# Nanobody substitutions against a CopG ribbon-helix-helix protein

A glutamate on one helix of the target, a ribbon-helix-helix CopG domain-containing protein, marked the site, hydrogen-bonding to the backbone of the starting nanobody's CDR2 loop. All structures and outcomes here were computed, not measured by experiment.

Target sequence: MPSRDYPDIRKARGTRSKEMVLLSARVETPLWDYVRTLALETRKSKQDIIAEALMLHRTAHEGGGK

Starting nanobody: QVQLQESGGGLVQAGGSLRLSCTTSGFTSSIYVLSWFRQAPGEEREFVGAIGTSLGRTYYADSVKGRFTISRDNAKNTFYLQMNSLKTEDTAVYYCAALASLRDSSGNRVLYDYWGQGTQVTVSS

In silico complex, binder last:
Amino acid sequence: MPSRDYPDIRKARGTRSKEMVLLSARVETPLWDYVRTLALETRKSKQDIIAEALMLHRTAHEGGGK
Amino acid sequence: QVQLQESGGGLVQAGGSLRLSCTTSGFTSSIYVLSWFRQAPGEEREFVGAIGTSLGRTYYADSVKGRFTISRDNAKNTFYLQMNSLKTEDTAVYYCAALASLRDSSGNRVLYDYWGQGTQVTVSS
Repeated sequence: MPSRDYPDIRKARGTRSKEMVLLSARVETPLWDYVRTLALETRKSKQDIIAEALMLHRTAHEGGGK
Repeated sequence: QVQLQESGGGLVQAGGSLRLSCTTSGFTSSIYVLSWFRQAPGEEREFVGAIGTSLGRTYYADSVKGRFTISRDNAKNTFYLQMNSLKTEDTAVYYCAALASLRDSSGNRVLYDYWGQGTQVTVSS
């Protein structure tokens, strides 16, 4: 079966400056289902949910001190 | 011009309560996170808690969980820190901070932390 739409790894790792980048990770199913359900209930994108969670974590763990 | 202004600080006895306010003005872009920090003399600035402006989720330092609550009044561009069951170790200057974005001259989005000037909270025994 021929491959289709596989990204060229060289293009995906190009040196172009971009405002947005792809962040990918595997998560356990209950966490995925939580994010999916929250997106439907709040009418927010999964991107917005993940971004807010990470910004809160950053604030909590990097805002202390000098 | 961008401003954060804290108010509501003062002297309170241990076991008492105090509510701090943080009024935001001059922001042309979205604030993503509004947070509270505190600093006692000779110590590092300590995270107290934060609220995300999209979903309203809150996150607190362990030392204040169950005693402090952050809330928002969108109509007044104001965020609150309700502090209950205060302890002498809560004595500090309290700062609000906003995480927001700006576009630089090249159009790139850059995250900035904006800080208020602080309000003194003193908890006496």

Numbering is sequential along each chain, not an antibody scheme, and residues are the binder's unless labelled as the target's. The glutamate was target E52. Nearby, V33, F37 and F47 together covered target M55, L56, T59 and A60, while R103 and R109 formed salt bridges with target E19.

## 1. S35I

The S35I mutant was predicted to bind worse than the start. In CDR1, S35 had only grazed target T59, and with isoleucine no reliable pose emerged. The branched side chain may have lacked room.

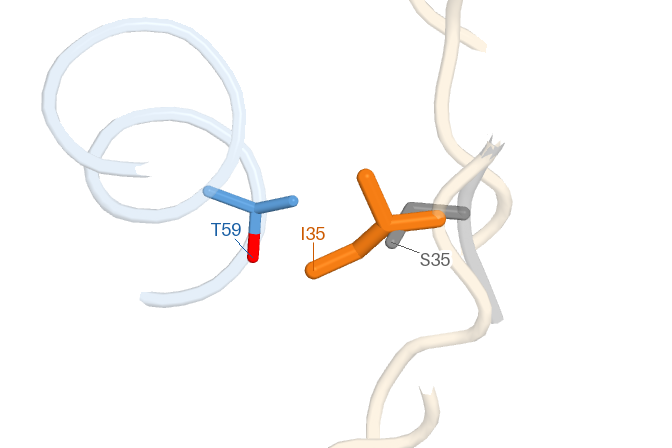
S35I overlaid on the earlier pose, with the old side chain gray, the new one orange and target T59 blue. In every panel, a dashed line is a polar contact in that particular model; the discussion ignores those that don't recur across predictions.

## 2. S35R

S35R compromised predicted affinity, so the start remained the best design so far. The mutant could not be placed with confidence, but a long, charged side chain plausibly fitted poorly beside target T59.

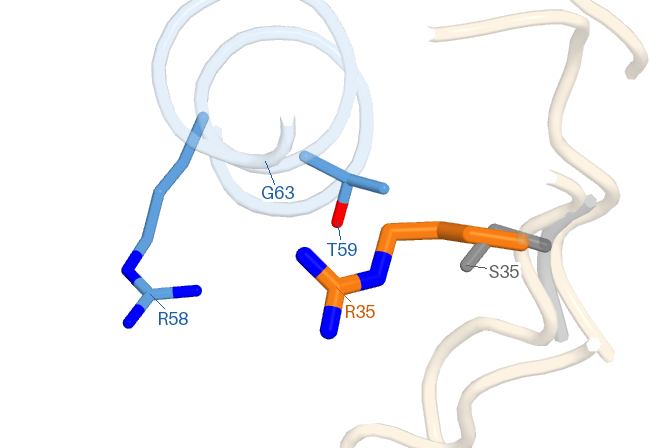
S35R overlaid on the earlier pose, with target R58, T59 and G63.

## 3. L55V

L55V against the best design so far: the predicted advantage went to the mutant. In CDR2, L55 had rested against target I49 and E52. Valine kept those contacts and the backbone hydrogen bond to target E52, and also reached target L38 and K44. The G56 backbone gained its own bond to that glutamate, suggesting that the shorter side chain let the loop settle closer. V55 was carried forward.

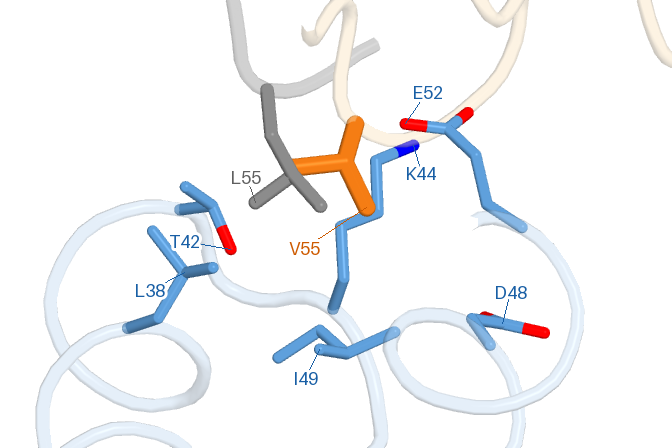
L55V with target L38, K44, I49 and E52.

## 4. V55Y

The V55Y mutant was modelled as binding far less tightly than the best design so far. Valine had nestled among target L38, K44, I49 and E52, whereas tyrosine gave no dependable pose. Its ring was probably too large for that hollow.

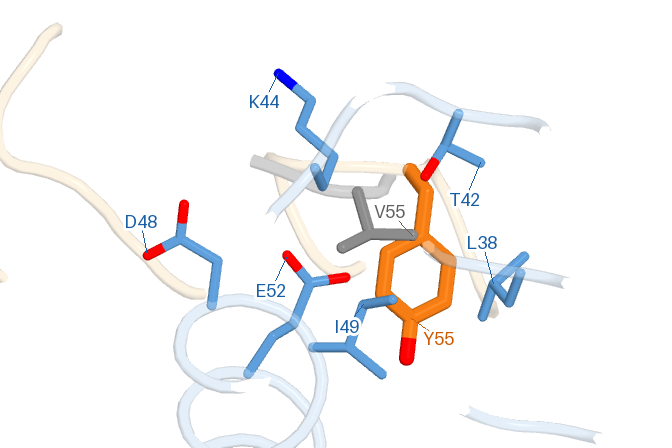
V55Y with target L38, K44, I49 and E52.

## 5. N108Y

As for N108Y, predicted binding was far looser. N108, in CDR3, had made no steady contact with the target, and the mutant's placement was uncertain, so the contacts did not explain the loss.

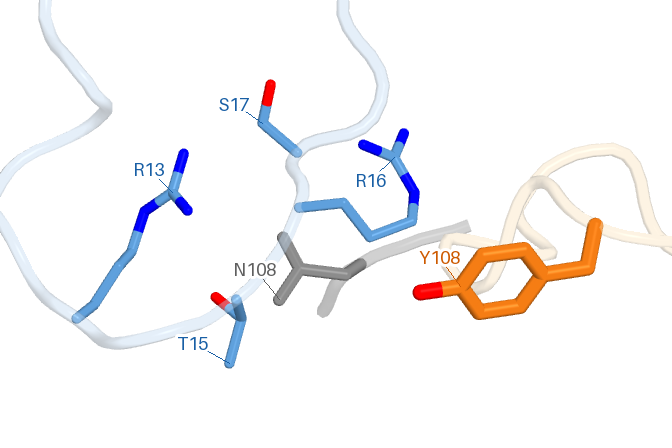
N108Y overlaid on the earlier pose, with target R13, T15, R16 and S17.

## 6. G52A

With G52A, the binder was expected to bind far less avidly. G52 of CDR2 had brushed target E52 and L56, and alanine left no trustworthy pose. Even a methyl group may have crowded the helix, or the loop may have needed a backbone shape that favors glycine.

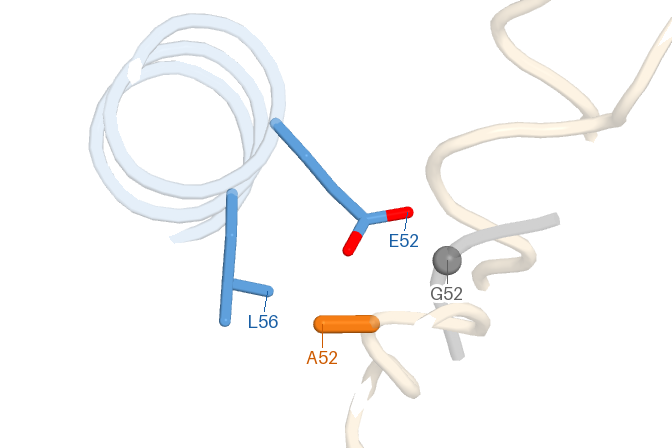
G52A with target E52 and L56.

## 7. L111Y

For the L111Y mutant, computed binding was far worse. L111 in CDR3 had lain against target M55, a natural pairing of nonpolar side chains. The mutant had no convincing pose, perhaps because the larger, stiffer tyrosine could not fit there.

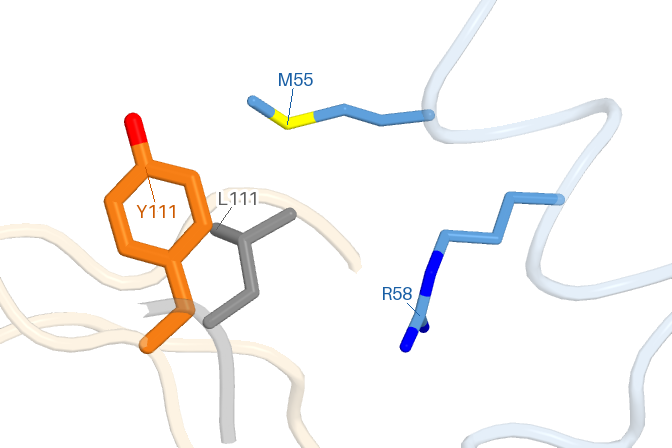
L111Y overlaid on the earlier pose, with target M55 and R58.

## 8. Y32R/S54R/D113N

Y32R/S54R/D113N boosted predicted affinity. In CDR1, R32 leaned on target M55 as the tyrosine had. In CDR2, R54 kept the backbone hydrogen bond to target E52 and added a salt bridge with target D48. In CDR3, N113 gave up the aspartate's salt bridge with target R58 and its contacts with target G64 and G65, while L99 left target M55.

A positive charge near the acidic part of the helix may have outweighed these losses, but no substitution was tested alone, so none could be credited. All three were carried forward.

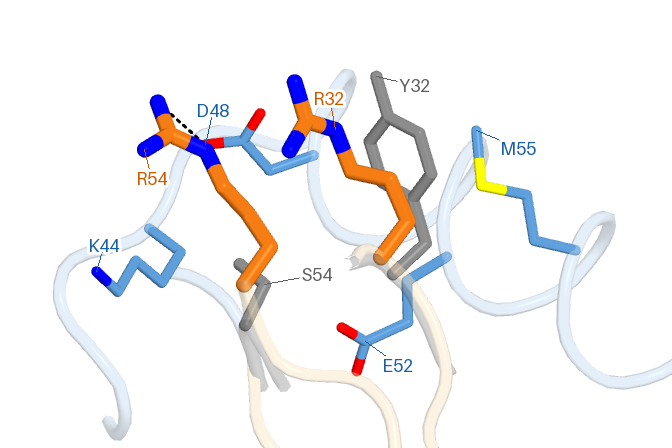
S54R and Y32R with target K44, D48, E52 and M55.

## 9. R32K/Y59D/L111I

Between R32K/Y59D/L111I and the best design so far, predicted binding strongly favored the latter. R32 had contacted target M55, Y59 in CDR2 had covered target A60, and L111 had skimmed target R58. The mutant could not be positioned reliably. A carboxylate on a nonpolar patch was one possible cause, though the three effects could not be separated.

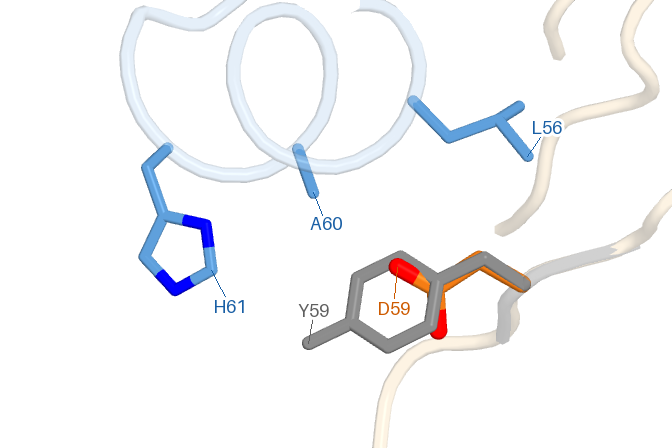
Y59D overlaid on the earlier pose, with target L56, A60 and H61.

## 10. R57L

The R57L mutant was predicted to bind more tightly than the best design so far. R57 in CDR2 had hydrogen-bonded to target Y34 and touched target L38. Leucine lost that bond but packed against target L38, E52 and A53, retaining the backbone bond to the glutamate. Y59 also gained contact with target L56. A compact hydrophobic side chain seemed to suit this largely nonpolar surface, and L57 was kept.

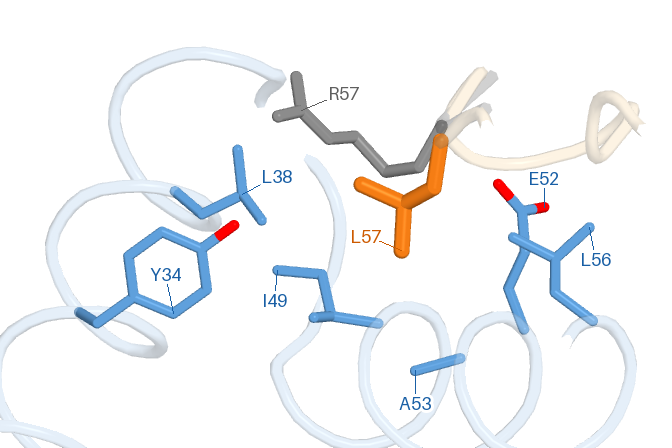
R57L with target Y34, L38, E52, A53 and L56.

## 11. L57F

In the case of L57F, modelled binding was looser. Phenylalanine kept leucine's contacts and added target I49, and CDR3 made new contacts with target R58 and T59. However, V33 and F37 came away from target T59, and V55 from target T42. The ring may have shifted the binder, trading snug packing for less useful contacts.

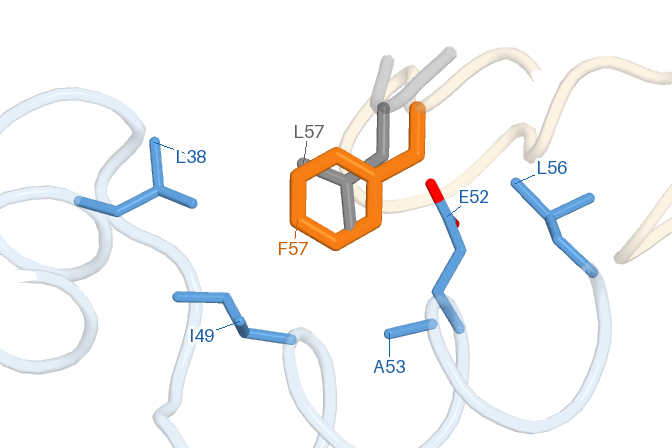
L57F with target L38, I49, E52 and A53.

## 12. V55N

With V55N, the binder was expected to hold the target far less avidly. Valine by then sat against target T42, K44, D48, I49 and E52. Asparagine retained much of this and hydrogen-bonded to the backbone of target D48, but lost target T42. The new bond probably did not repay the cost of taking a polar amide out of water.

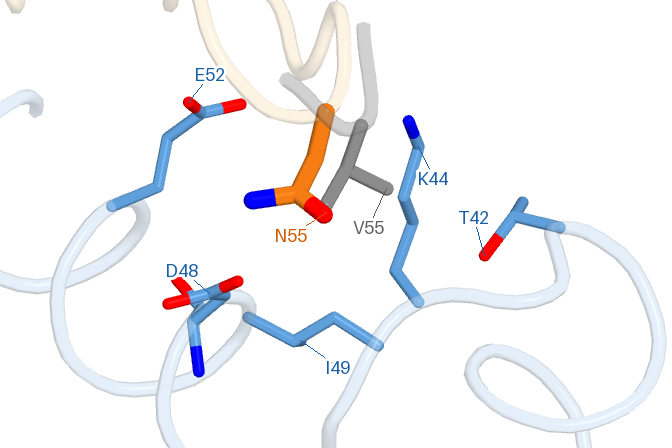
V55N with target T42, K44, D48, I49 and E52.

## 13. V55G

For the V55G mutant, predicted binding was far worse. Glycine preserved the backbone bond to target E52 but none of valine's packing. V33 and F37 also lost target T59, and R54 exchanged a backbone bond to target K44 for packing against it. New CDR3 contacts with target M55 and R58 apparently could not make up for the emptied hollow.

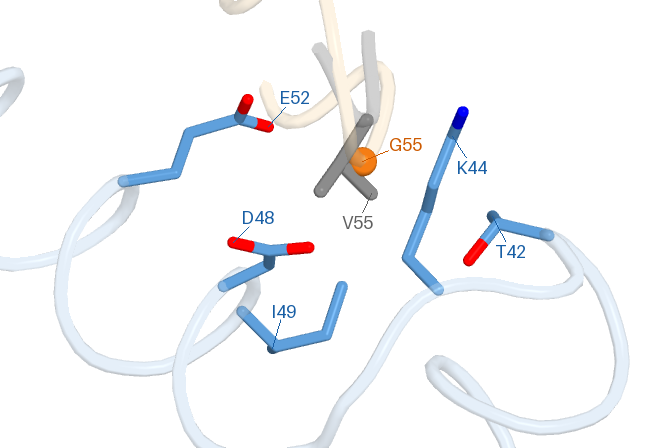
V55G with target T42, K44, D48, I49 and E52.

## 14. S35G

S35G reduced computed affinity. Serine's light touch on target T59 disappeared, as did the packing of V33, F37 and F47 on that threonine. CDR3 gained contacts with target R58, but R54 came close to the like charge of target K44. Since isoleucine and arginine had also fared worse, serine may have supported this patch without crowding it.

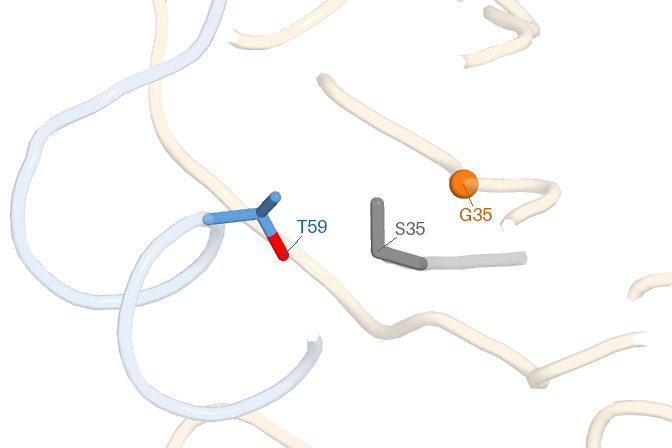
S35G with target T59.

## 15. R32V/V55K/R103N

R32V/V55K/R103N against the best design so far: the mutant was at a large predicted disadvantage. It yielded no credible pose. The substitutions shortened the side chain facing target M55, put a charge in valine's hollow and removed an arginine paired with target E19. Any could have contributed, although harm from K55 would fit the other results at that position.

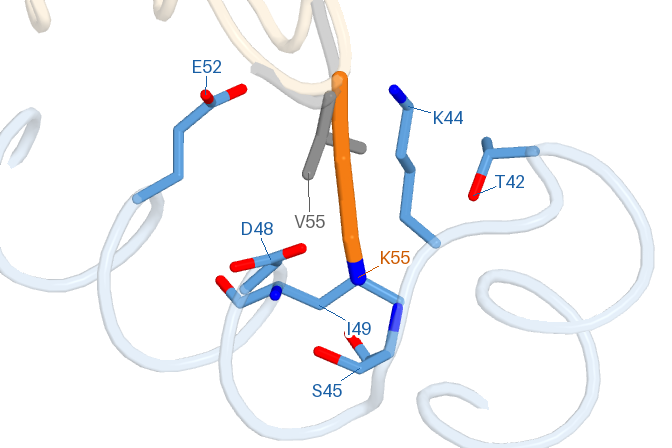
V55K overlaid on the earlier pose, with target T42, K44, D48, I49 and E52.

## 16. Y59F

The Y59F mutant was modelled as binding about as tightly as the best design so far. The ring still covered target L56 and A60, although contact with target H61 went, along with the T53 backbone bond to target E52. The hydroxyl therefore seemed to add little. Y59 was retained.

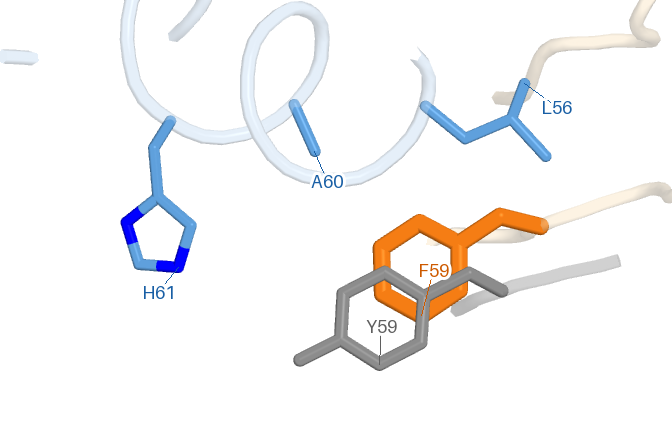
Y59F with target L56, A60 and H61.

## 17. V55R

As for V55R, predicted binding was far looser. Valine's close fit gave way to an uncertain pose. Arginine was probably too long for the hollow, and would have brought positive charge near target K44.

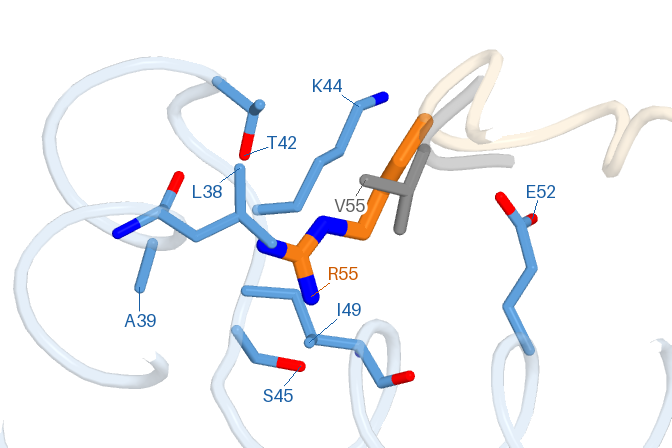
V55R overlaid on the earlier pose, with target L38, T42, K44, I49 and E52.

## The final design and the target's preferences

The best design overall was mutant 10, carrying Y32R/S54R/L55V/R57L/D113N. It was predicted to bind far better than the start, with moderate confidence in the modelled interface.

Final sequence: QVQLQESGGGLVQAGGSLRLSCTTSGFTSSIRVLSWFRQAPGEEREFVGAIGTRVGLTYYADSVKGRFTISRDNAKNTFYLQMNSLKTEDTAVYYCAALASLRDSSGNRVLYNYWGQGTQVTVSS

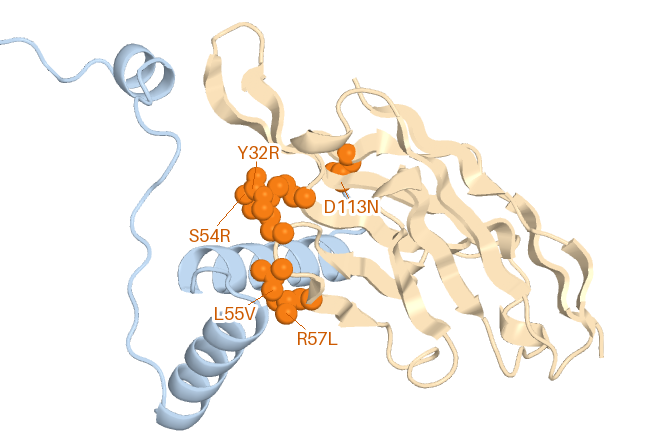
The whole final complex, with the target pale blue, the binder pale orange and the side chains that differ from the start as orange spheres.

The predictions favored a CDR2 whose backbone, from T53 to L57, hydrogen-bonded to target E52. That loop did best with glycine at 52, a compact, nonpolar valine at 55 against target T42, K44 and I49, and leucine at 57 over target L38 and A53. Either tyrosine or phenylalanine served at 59.

Further along the helix, the favored design placed hydrophobic V33, F37 and F47 around target T59, with a small serine at 35, while R103 and R109 paired with target E19. R32, R54 and N113 were supported only as a set. In the final model, R54 no longer showed its salt bridge with target D48, and N113 contacted target G64.

The predictions disfavored bulky, polar or absent side chains at 55, phenylalanine at 57, alanine at 52, every tested replacement of S35, and tyrosine at 108 or 111. Close fit along the target helix appeared to matter more than extra contacts elsewhere.